Student: A phenylalanine on one of the target's strands lies beside a helix, right under the nanobody's CDR3 loop. The target is UPF0102 protein FIV46_09890 from Alphaproteobacteria, possibly one domain of it.

Target: MGSRRRKKAYQKGVLAEIVAAAWLNLKGYRIRERRFKCSYGEIDLIAERGKTIIFVEVKARGTAQEAAEAIQRPQRQRISRAANWYIARHLPEADAAHFGYRFDSILLVPWRWPCHILDAWQEES

Starting nanobody: QVQLVESGGGLVQAGGSLTLSCVASGRTSSIYIMGWFRQAPGKEREFVAAINIRRGRTNYADSVKGRFTISRDDAKNTVYLQMNSLKPEETAVYYCAASRYPIINDAEDQYHYWGQGTQVTVSS

The predicted pose of the binder on its target:
Amino acid sequence: MGSRRRKKAYQKGVLAEIVAAAWLNLKGYRIRERRFKCSYGEIDLIAERGKTIIFVEVKARGTAQEAAEAIQRPQRQRISRAANWYIARHLPEADAAHFGYRFDSILLVPWRWPCHILDAWQEES
Amino acid sequence: QVQLVESGGGLVQAGGSLTLSCVASGRTSSIYIMGWFRQAPGKEREFVAAINIRRGRTNYADSVKGRFTISRDDAKNTVYLQMNSLKPEETAVYYCAASRYPIINDAEDQYHYWGQGTQVTVSS
């Protein structure tokens, strides 16, 4: 019974990321990575449009208020470290210098369209 | 190699202001981030503030937000830390740090180059 609940929660999270990725595709982003993992942390989606690479946290919640809750500093710092790791490993230094980097959130709430929040961490405090 | 030299430390009264400077020299073309850490006697070194010197994006520790301002001078490979409304507990050695990573982070292991430090003493 616990494995059914864990499997259902995993599948819900995977579906949320699929929806978020599709939403980004419709907005002209190319998905670079899904569920990127490294020793510093995890990033739900990494996407590119033009000279911008975005690191995206997908938040699937029952209500808009729960989905809009701020990501706490420890999680933001883990995601930022993972992003630095990704850039160092997957972008040549010359290309890395030409990209802008941004942290976004995509909020998924039942019965509502996906809400894409650009630059969710303008100042990491 | 990149060398970082801090200046501007000294003694100041509580409530006062002080400006620190950090000049980077050497192979600075690889540097994205410059910032400041501080270490009070008997404490671990802690993040204070950082700036992406190419993009201008900044980040501050919660304890200094609103009182400290980090800025850059692109022409001189120099960053400044303006410290206002200083408190006695902010007495520490302040270190300049620089990173080849393009995203600001408060962890020491994200910084590749370090200055020698400059003493700031805030008297009550």
């Amino acid at each position: 019974m616990g494995s059914r609940r864990r499997k259902k929660a995993y599948q819900k999270g995977v579906l949320a990321e699929i929806v978020a990725a599709a939403w980004l595709n419709l907005k002209g982003y190319r998905i670079r990575e899904r569920r990127f993992k490294c020793s510093y942390g995890e990033i739900d989606l990494i996407a590119e449009r033009g000279k911008t690479i975005i690191f995206v946290e997908v938040k699937a919640r029952g209500t808009a208020q729960e989905a809009a809750e701020a990501i706490q500093r420890p999680q933001r710092q883990r995601i930022s470290r993972a992003a630095n790791w990704y850039i160092a490993r997957h972008l040549p230094e010359a290309d890395a210098a030409h990209f802008g980097y941004r942290f976004d959130s995509i909020l998924l709430v039942p019965w509502r369209w996906p809400c894409h929040i650009l630059d969710a961490w303008q100042e990491e405090s | 190699q990149v060398q970082l030299v801090e200046s501007g430390g000294g003694l100041v009264q509580a409530g006062g202001s002080l400006t620190l400077s950090c000049v980077a020299s050497g192979r600075t073309s690889s540097i994205y981030i410059m910032g400041w850490f501080r270490q009070a006697p008997g404490k671990e070194r802690e993040f204070v503030a950082a700036i992406n010197i190419r993009r201008g994006r900044t980040n501050y520790a919660d304890s200094v937000k609103g009182r400290f301002t980090i800025s850059r001078d692109d022409a001189k490979n120099t960053v400044y830390l303006q410290m206002n409304s200083l408190k006695p507990e902010e007495t520490a050695v302040y270190y300049c740090a620089a990173s080849r990573y393009p995203i600001i982070n408060d962890a020491e292991d994200q910084y590749h180059y370090w200055g020698q430090g400059t003493q700031v003493t805030v008297s009550s």

What sits against that ring?

Tutor: The binder's Ile103 meets that residue, target Phe103, with both chains numbered sequentially. Every structure and binding outcome here comes from computation rather than experiment. Each round makes swaps in the template, the best binder so far.

Student: Are leucine in place of Tyr101 and phenylalanine in place of Ile103 likely to make the binder stickier?

Tutor: Yes, it is predicted to be stickier, and this becomes the template. Binder Tyr101 touched only target Asn84, whereas leucine also reaches Ile87 and Ala88. The new phenylalanine keeps isoleucine's contacts with target Ser80, Ala83, Asn84, Ile87, Tyr101 and Phe103, and adds Phe55. Both plausibly cover this largely hydrophobic patch better, though the credit is shared.

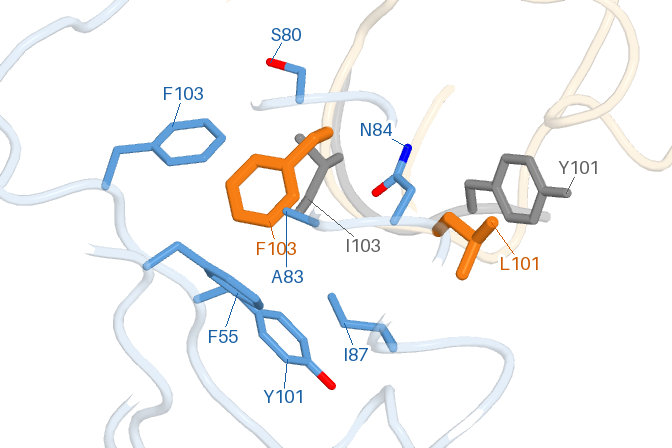
Leucine at 101 and phenylalanine at 103 near target Phe55, Asn84 and Ile87, with old side chains gray, new ones orange and target residues blue. Only one of the repeated predictions is pictured each time, with dashes for its possible hydrogen bonds; a bond that most other predictions lack is treated as absent in the text.

Student: Might tyrosine in place of Arg55, with glutamine in place of Asp109, be expected to bind more poorly?

Tutor: No, predicted binding is similar, so the template stays. Arg55's salt bridge to target Asp119 and hydrogen bond to the Tyr101 backbone disappear, and position 109 now only grazes target Tyr40, its former hydrogen-bond partner. Those links appear dispensable.

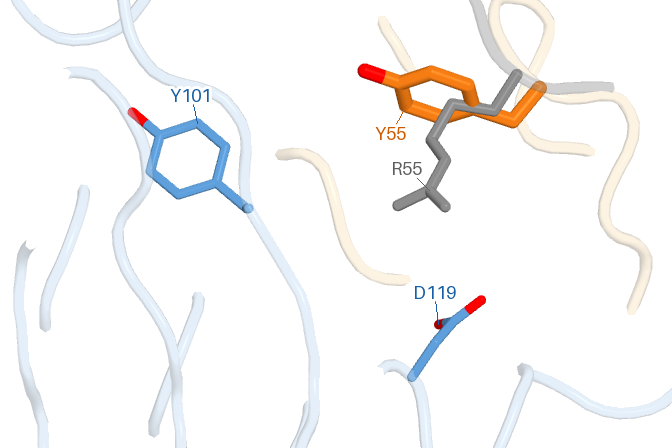
Tyrosine in place of Arg55, with target Tyr101 and Asp119.

Student: Would glutamine in place of Arg57 and glycine in place of Pro102 be a gain or a loss?

Tutor: Neither is predicted, and neither swap is kept. Position 57 loses its salt bridge to target Asp119. Glycine gives up proline's packing against target Ile87 and Tyr101, but its backbone bonds to Asn84, which may compensate.

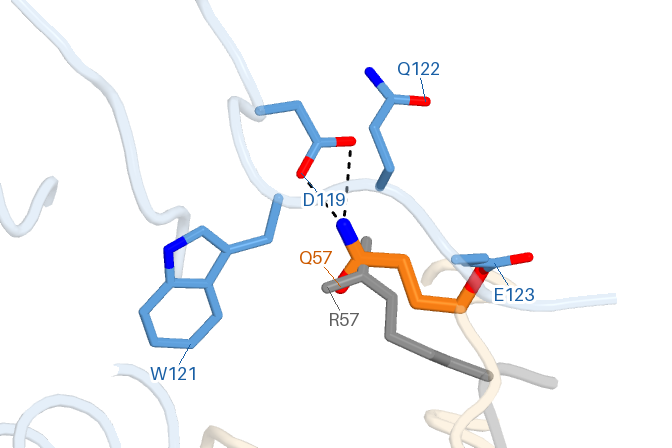
Glutamine in place of Arg57, with target Asp119, Trp121 and Gln122.

Student: Could isoleucine in place of Tyr32, asparagine in place of Arg57 and valine in place of Thr58 cost some grip?

Tutor: No, the modelled grip tightens, giving a new template. Threonine only brushed the target's tail, while valine packs against its Glu124 and pairs with it backbone to backbone. That may outweigh losing Tyr32's bond to target Ala96 and Arg57's bridge to Asp119.

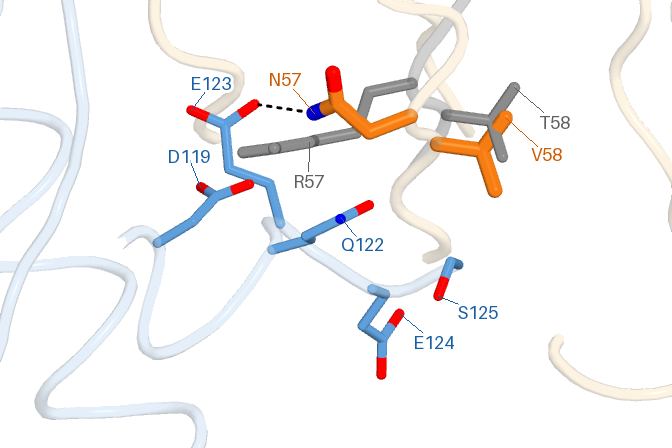
Valine at 58 and asparagine at 57, with target Asp119, Gln122 and Glu124.

Student: Is methionine in place of Phe103, with tyrosines in place of Asn105 and Ala107, likely to be stickier?

Tutor: No, it is predicted to be far less sticky and is dropped. No reliable pose emerges, so the new contacts are unknown. The ring leaves its patch, and two bulky residues may crowd target Arg81, where small ones lay.

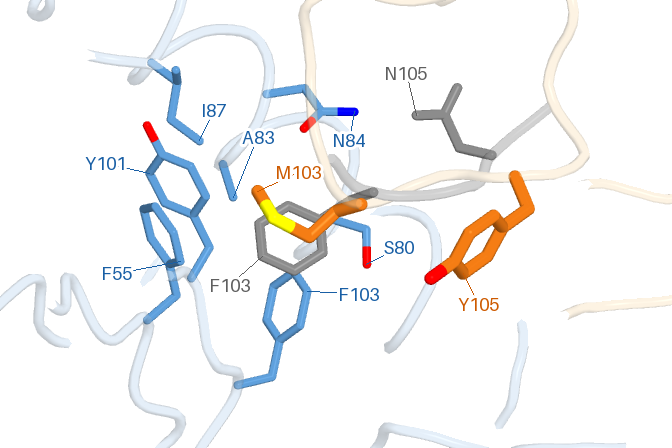
Methionine at 103 and tyrosine at 105, with target Phe55, Asn84 and Phe103.

Student: Might asparagine in place of Ile32, arginine in place of Asn57 and isoleucine in place of Phe103 bind more poorly?

Tutor: Yes, poorer binding is expected, so the template holds. Position 32 has no lasting contact either way. Arg57 regains target Asp119, but binder Arg55 loses it. Isoleucine misses target Phe55 and Tyr101, suggesting it fills the patch less well.

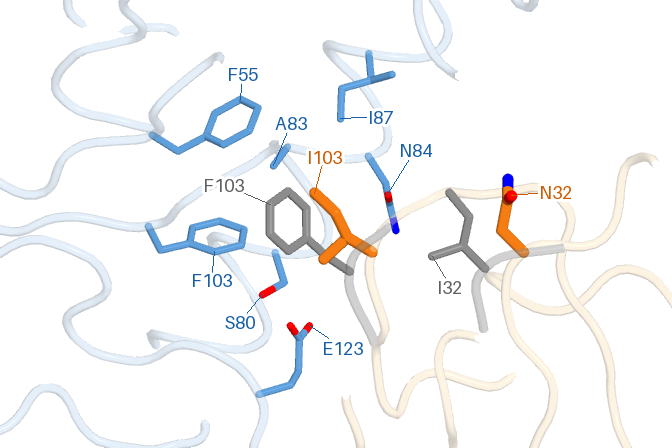
Isoleucine at 103 and asparagine at 32, with target Phe55, Ile87 and Phe103.

Student: Would threonine in place of Asn59 and serine in place of Asp106 be a gain or a loss?

Tutor: A large predicted loss, and both are discarded. Threonine touches target Glu124 but lacks asparagine's hydrogen bond to Arg73. Serine loses aspartate's links to target Gln77 and Arg81. Binder Val58's backbone pairing also goes, so the damage may be cumulative.

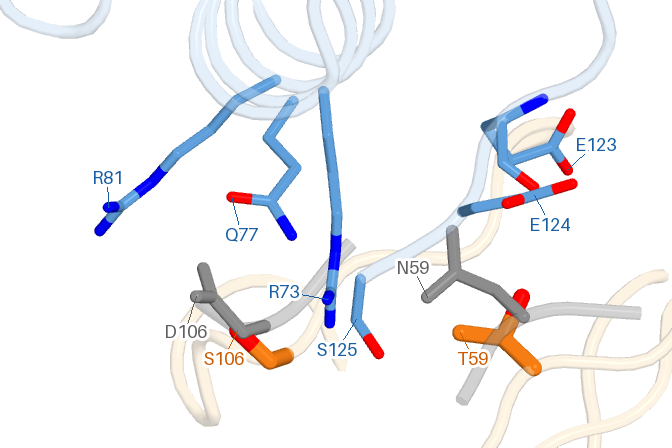
Threonine at 59 and serine at 106, with target Arg73, Arg81 and Glu124.

Student: Could alanine in place of Val58, tyrosine in place of Asn59 and isoleucine in place of Phe103 cost some grip?

Tutor: Yes, the computed grip loosens, and the template stands. Tyrosine keeps the bond to target Arg73 and adds packing there and on Gln77. However, alanine retains only the backbone pairing with target Glu124, and isoleucine again misses Phe55.

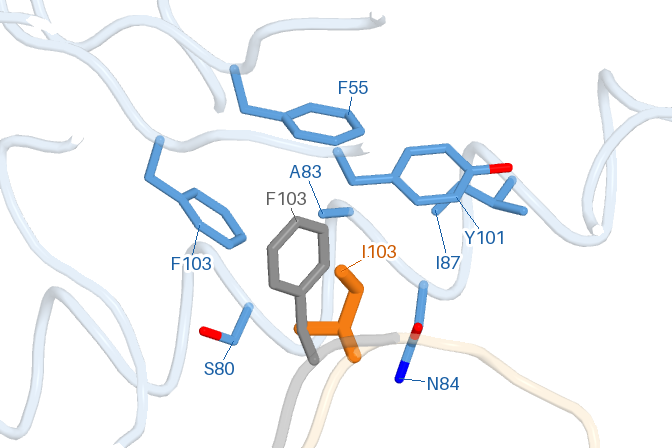
Isoleucine in place of Phe103, with target Phe55, Ile87 and Tyr101.

Student: Are phenylalanine in place of Leu101 and arginine in place of Phe103 likely to make it stickier?

Tutor: No, likely far less sticky, with no dependable pose, so neither stays. Arginine would put a charge among the target's nonpolar side chains, and a ring may fit against its Ile87 and Ala88 worse than leucine did.

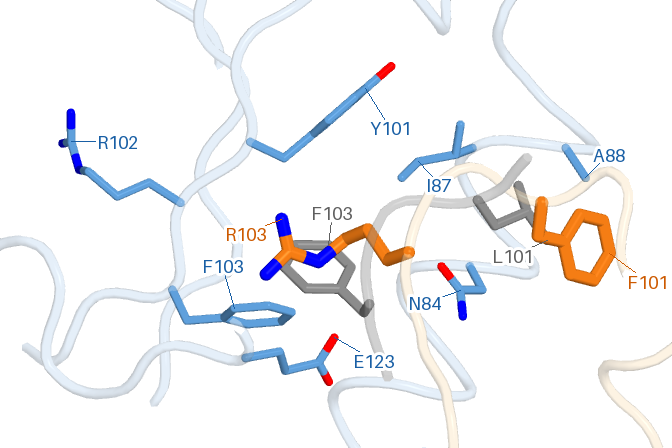
Arginine at 103 and phenylalanine at 101, with target Ile87, Ala88 and Phe103.

Student: Might isoleucine in place of Arg55, alanine in place of Val58 and isoleucine in place of Phe103 bind more poorly?

Tutor: Yes, weaker binding is expected, and the template remains. The bridge to target Asp119 goes, as does packing on Glu124, Phe55 and Ala83. Each return to isoleucine at 103 has lost target Phe55 and fared worse, which points to the ring without isolating it.

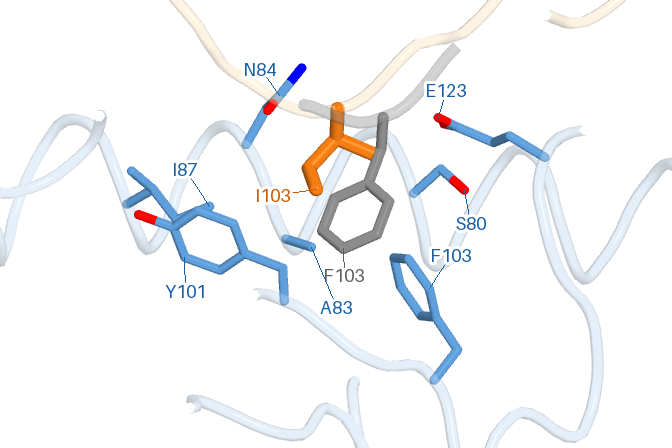
Isoleucine in place of Phe103, with target Ala83, Ile87 and Phe103.

Student: Would tyrosine in place of Asn57, aspartate in place of Val58 and valine in place of Leu101 be a gain or a loss?

Tutor: A large modelled loss, so none is kept. Tyrosine only skims the target's tail, as asparagine did. Aspartate loses the pairing with target Glu124, perhaps repelled by that acidic stretch, and the shorter valine no longer reaches target Ile87.

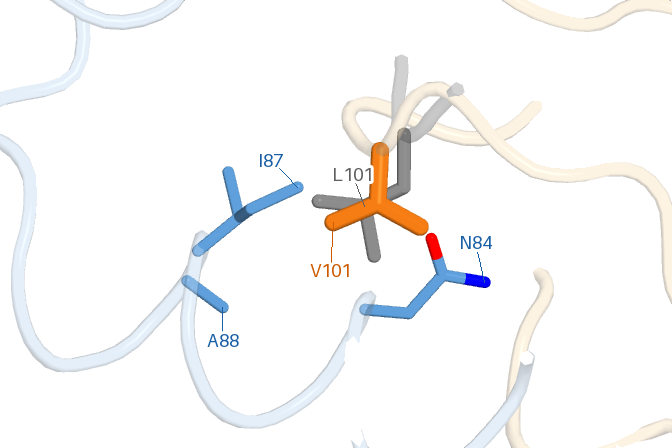
Valine in place of Leu101, with target Asn84, Ile87 and Ala88.

Student: Could tyrosine in place of Asn57, with histidine in place of Val58, cost some grip?

Tutor: No, the predicted grip stays about the same, as does the template. Tyrosine settles against target Gln122, and histidine packs on Glu124 without the backbone pairing. So tyrosine probably wasn't the previous round's main problem.

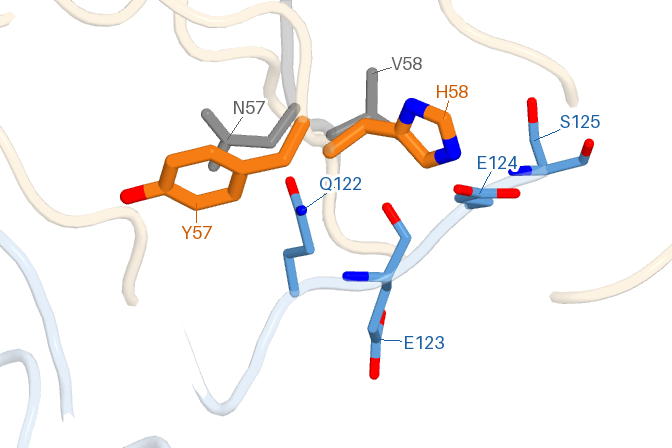
Histidine at 58 and tyrosine at 57, with target Gln122 and Glu124.

Student: Are alanine in place of Pro102, threonine in place of Ile104 and phenylalanine in place of Gln110 likely to make it stickier?

Tutor: No, likely much less sticky, and they are dropped. Alanine loses target Ile87, though its backbone bonds to Asn84. Threonine adds bonds to target Ser80 and Glu123, where isoleucine made little contact. Phenylalanine gains target Tyr40 and Trp85 but cannot make glutamine's hydrogen bonds to Arg81 and Asn84, which may matter more.

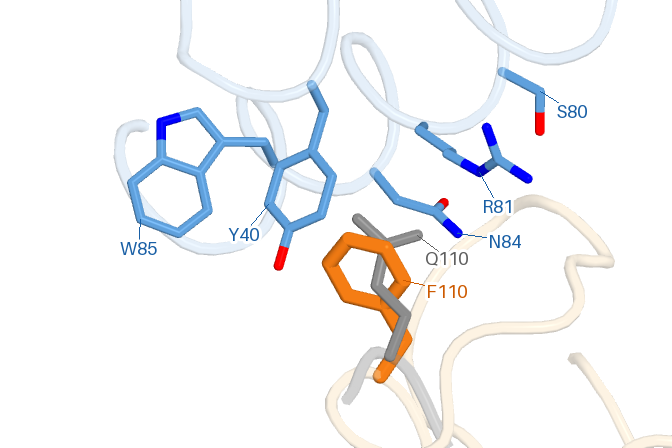
Phenylalanine in place of Gln110, with target Tyr40, Arg81, Asn84 and Trp85.

Student: Might phenylalanine in place of Pro102 and serine in place of Phe103 bind more poorly?

Tutor: Yes, far poorer binding is expected, with no trustworthy pose, so the template stays. Serine is small and polar for the patch over target Phe55, and a ring moved one position along probably cannot stand in.

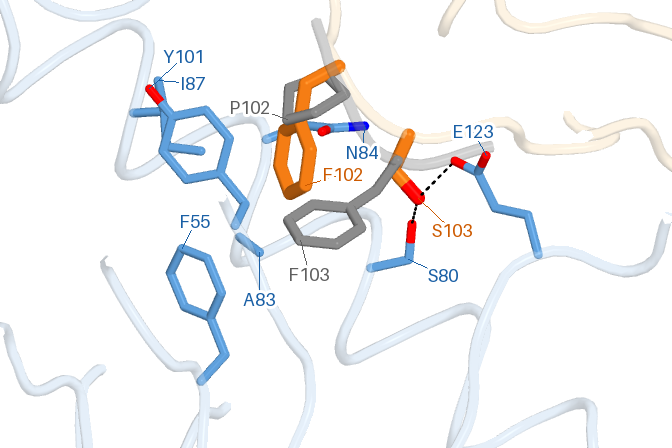
Serine at 103 and phenylalanine at 102, with target Phe55, Ile87 and Tyr101.

Student: Would glutamate in place of Leu101 and aspartate in place of Asn105 be a gain or a loss?

Tutor: A heavy predicted loss, without a credible pose, and both are discarded. Aspartate might seem suited to target Arg81, which asparagine touched, but glutamate would set a charge against nonpolar Ile87 and Ala88.

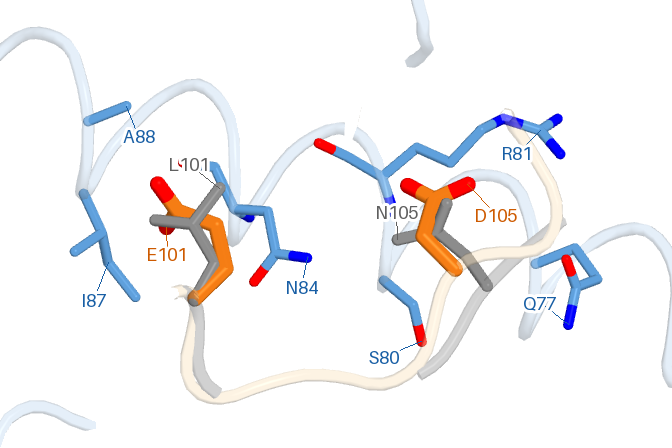
Glutamate at 101 and aspartate at 105, laid onto the template's pose near target Arg81, Ile87 and Ala88.

Student: Could isoleucine in place of Leu101 and lysine in place of Ile104 cost some grip?

Tutor: Yes, the computed grip loosens sharply and no convincing pose appears, so neither stays. Isoleucine branches closer to the backbone than leucine and may fit the target's helix badly. Ile104 only grazed target Gln77 and Ser80, so its contacts explain little.

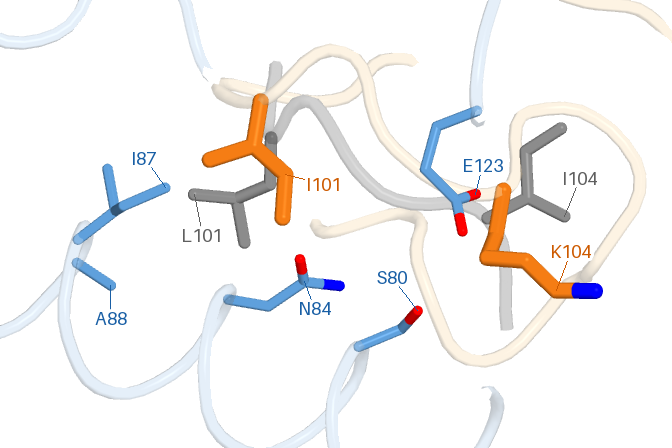
Isoleucine at 101 and lysine at 104, with target Ser80, Ile87 and Ala88.

Student: Are methionine in place of Ile32, serine in place of Asp106 and glutamate in place of Gln110 likely to make it stickier?

Tutor: Yes, it is predicted to be stickier and becomes the template. Methionine reaches target Ala96 and Tyr101, where isoleucine had no lasting contact. Serine again gives up the bridge to target Arg81, but now glutamate supplies one while keeping glutamine's bond to Asn84. Binder Val58's backbone pairing and Asn59's bond to target Arg73 vanish, so neither looks essential.

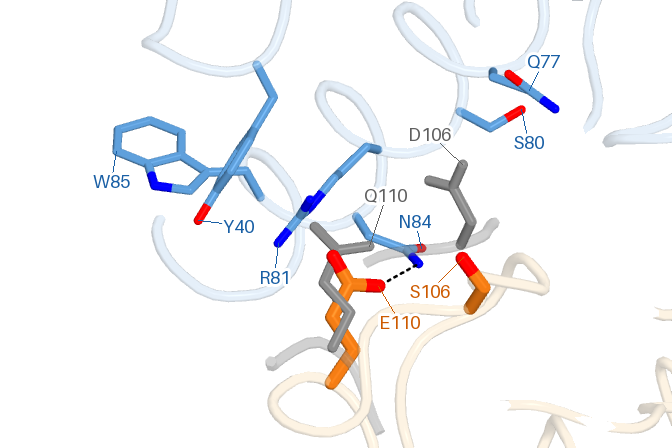
Glutamate at 110 and serine at 106, with target Gln77, Arg81 and Asn84.

Student: Which design is best overall?

Tutor: That one, predicted to bind far better than the start, with a confidently modelled interface. It carries Met32, Asn57, Val58, Leu101, Phe103, Ser106 and Glu110.

Final nanobody: QVQLVESGGGLVQAGGSLTLSCVASGRTSSIMIMGWFRQAPGKEREFVAAINIRRGNVNYADSVKGRFTISRDDAKNTVYLQMNSLKPEETAVYYCAASRLPFINSAEDEYHYWGQGTQVTVSS

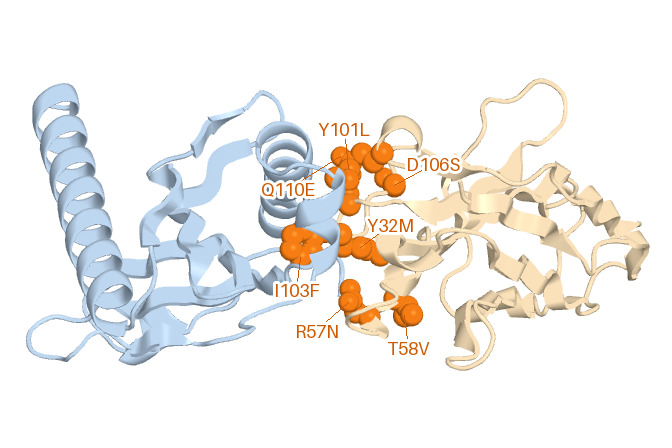
The final complex, with the target pale blue, the binder pale orange and side chains that differ from the start as orange spheres.

Student: So what does this target want?

Tutor: The predictions favor a hydrophobic CDR3 core: phenylalanine at binder 103 reaching target Phe55, Tyr101 and Phe103, leucine at 101 against the helix, and a compact residue such as proline between them. Around it, they favor methionine at 32 against target Ala96 and Tyr101, and an acidic partner for target Arg81, with glutamate at 110 also bonding to Asn84. Binder positions 55 and 57 are more forgiving.

They disfavor charged or smaller residues at binder 101 and 103, an acid at 58 beside the target's acidic tail, and bulky rings at 102, 105, 107 or 110. Since swaps always came in groups, each of these preferences remains an inference.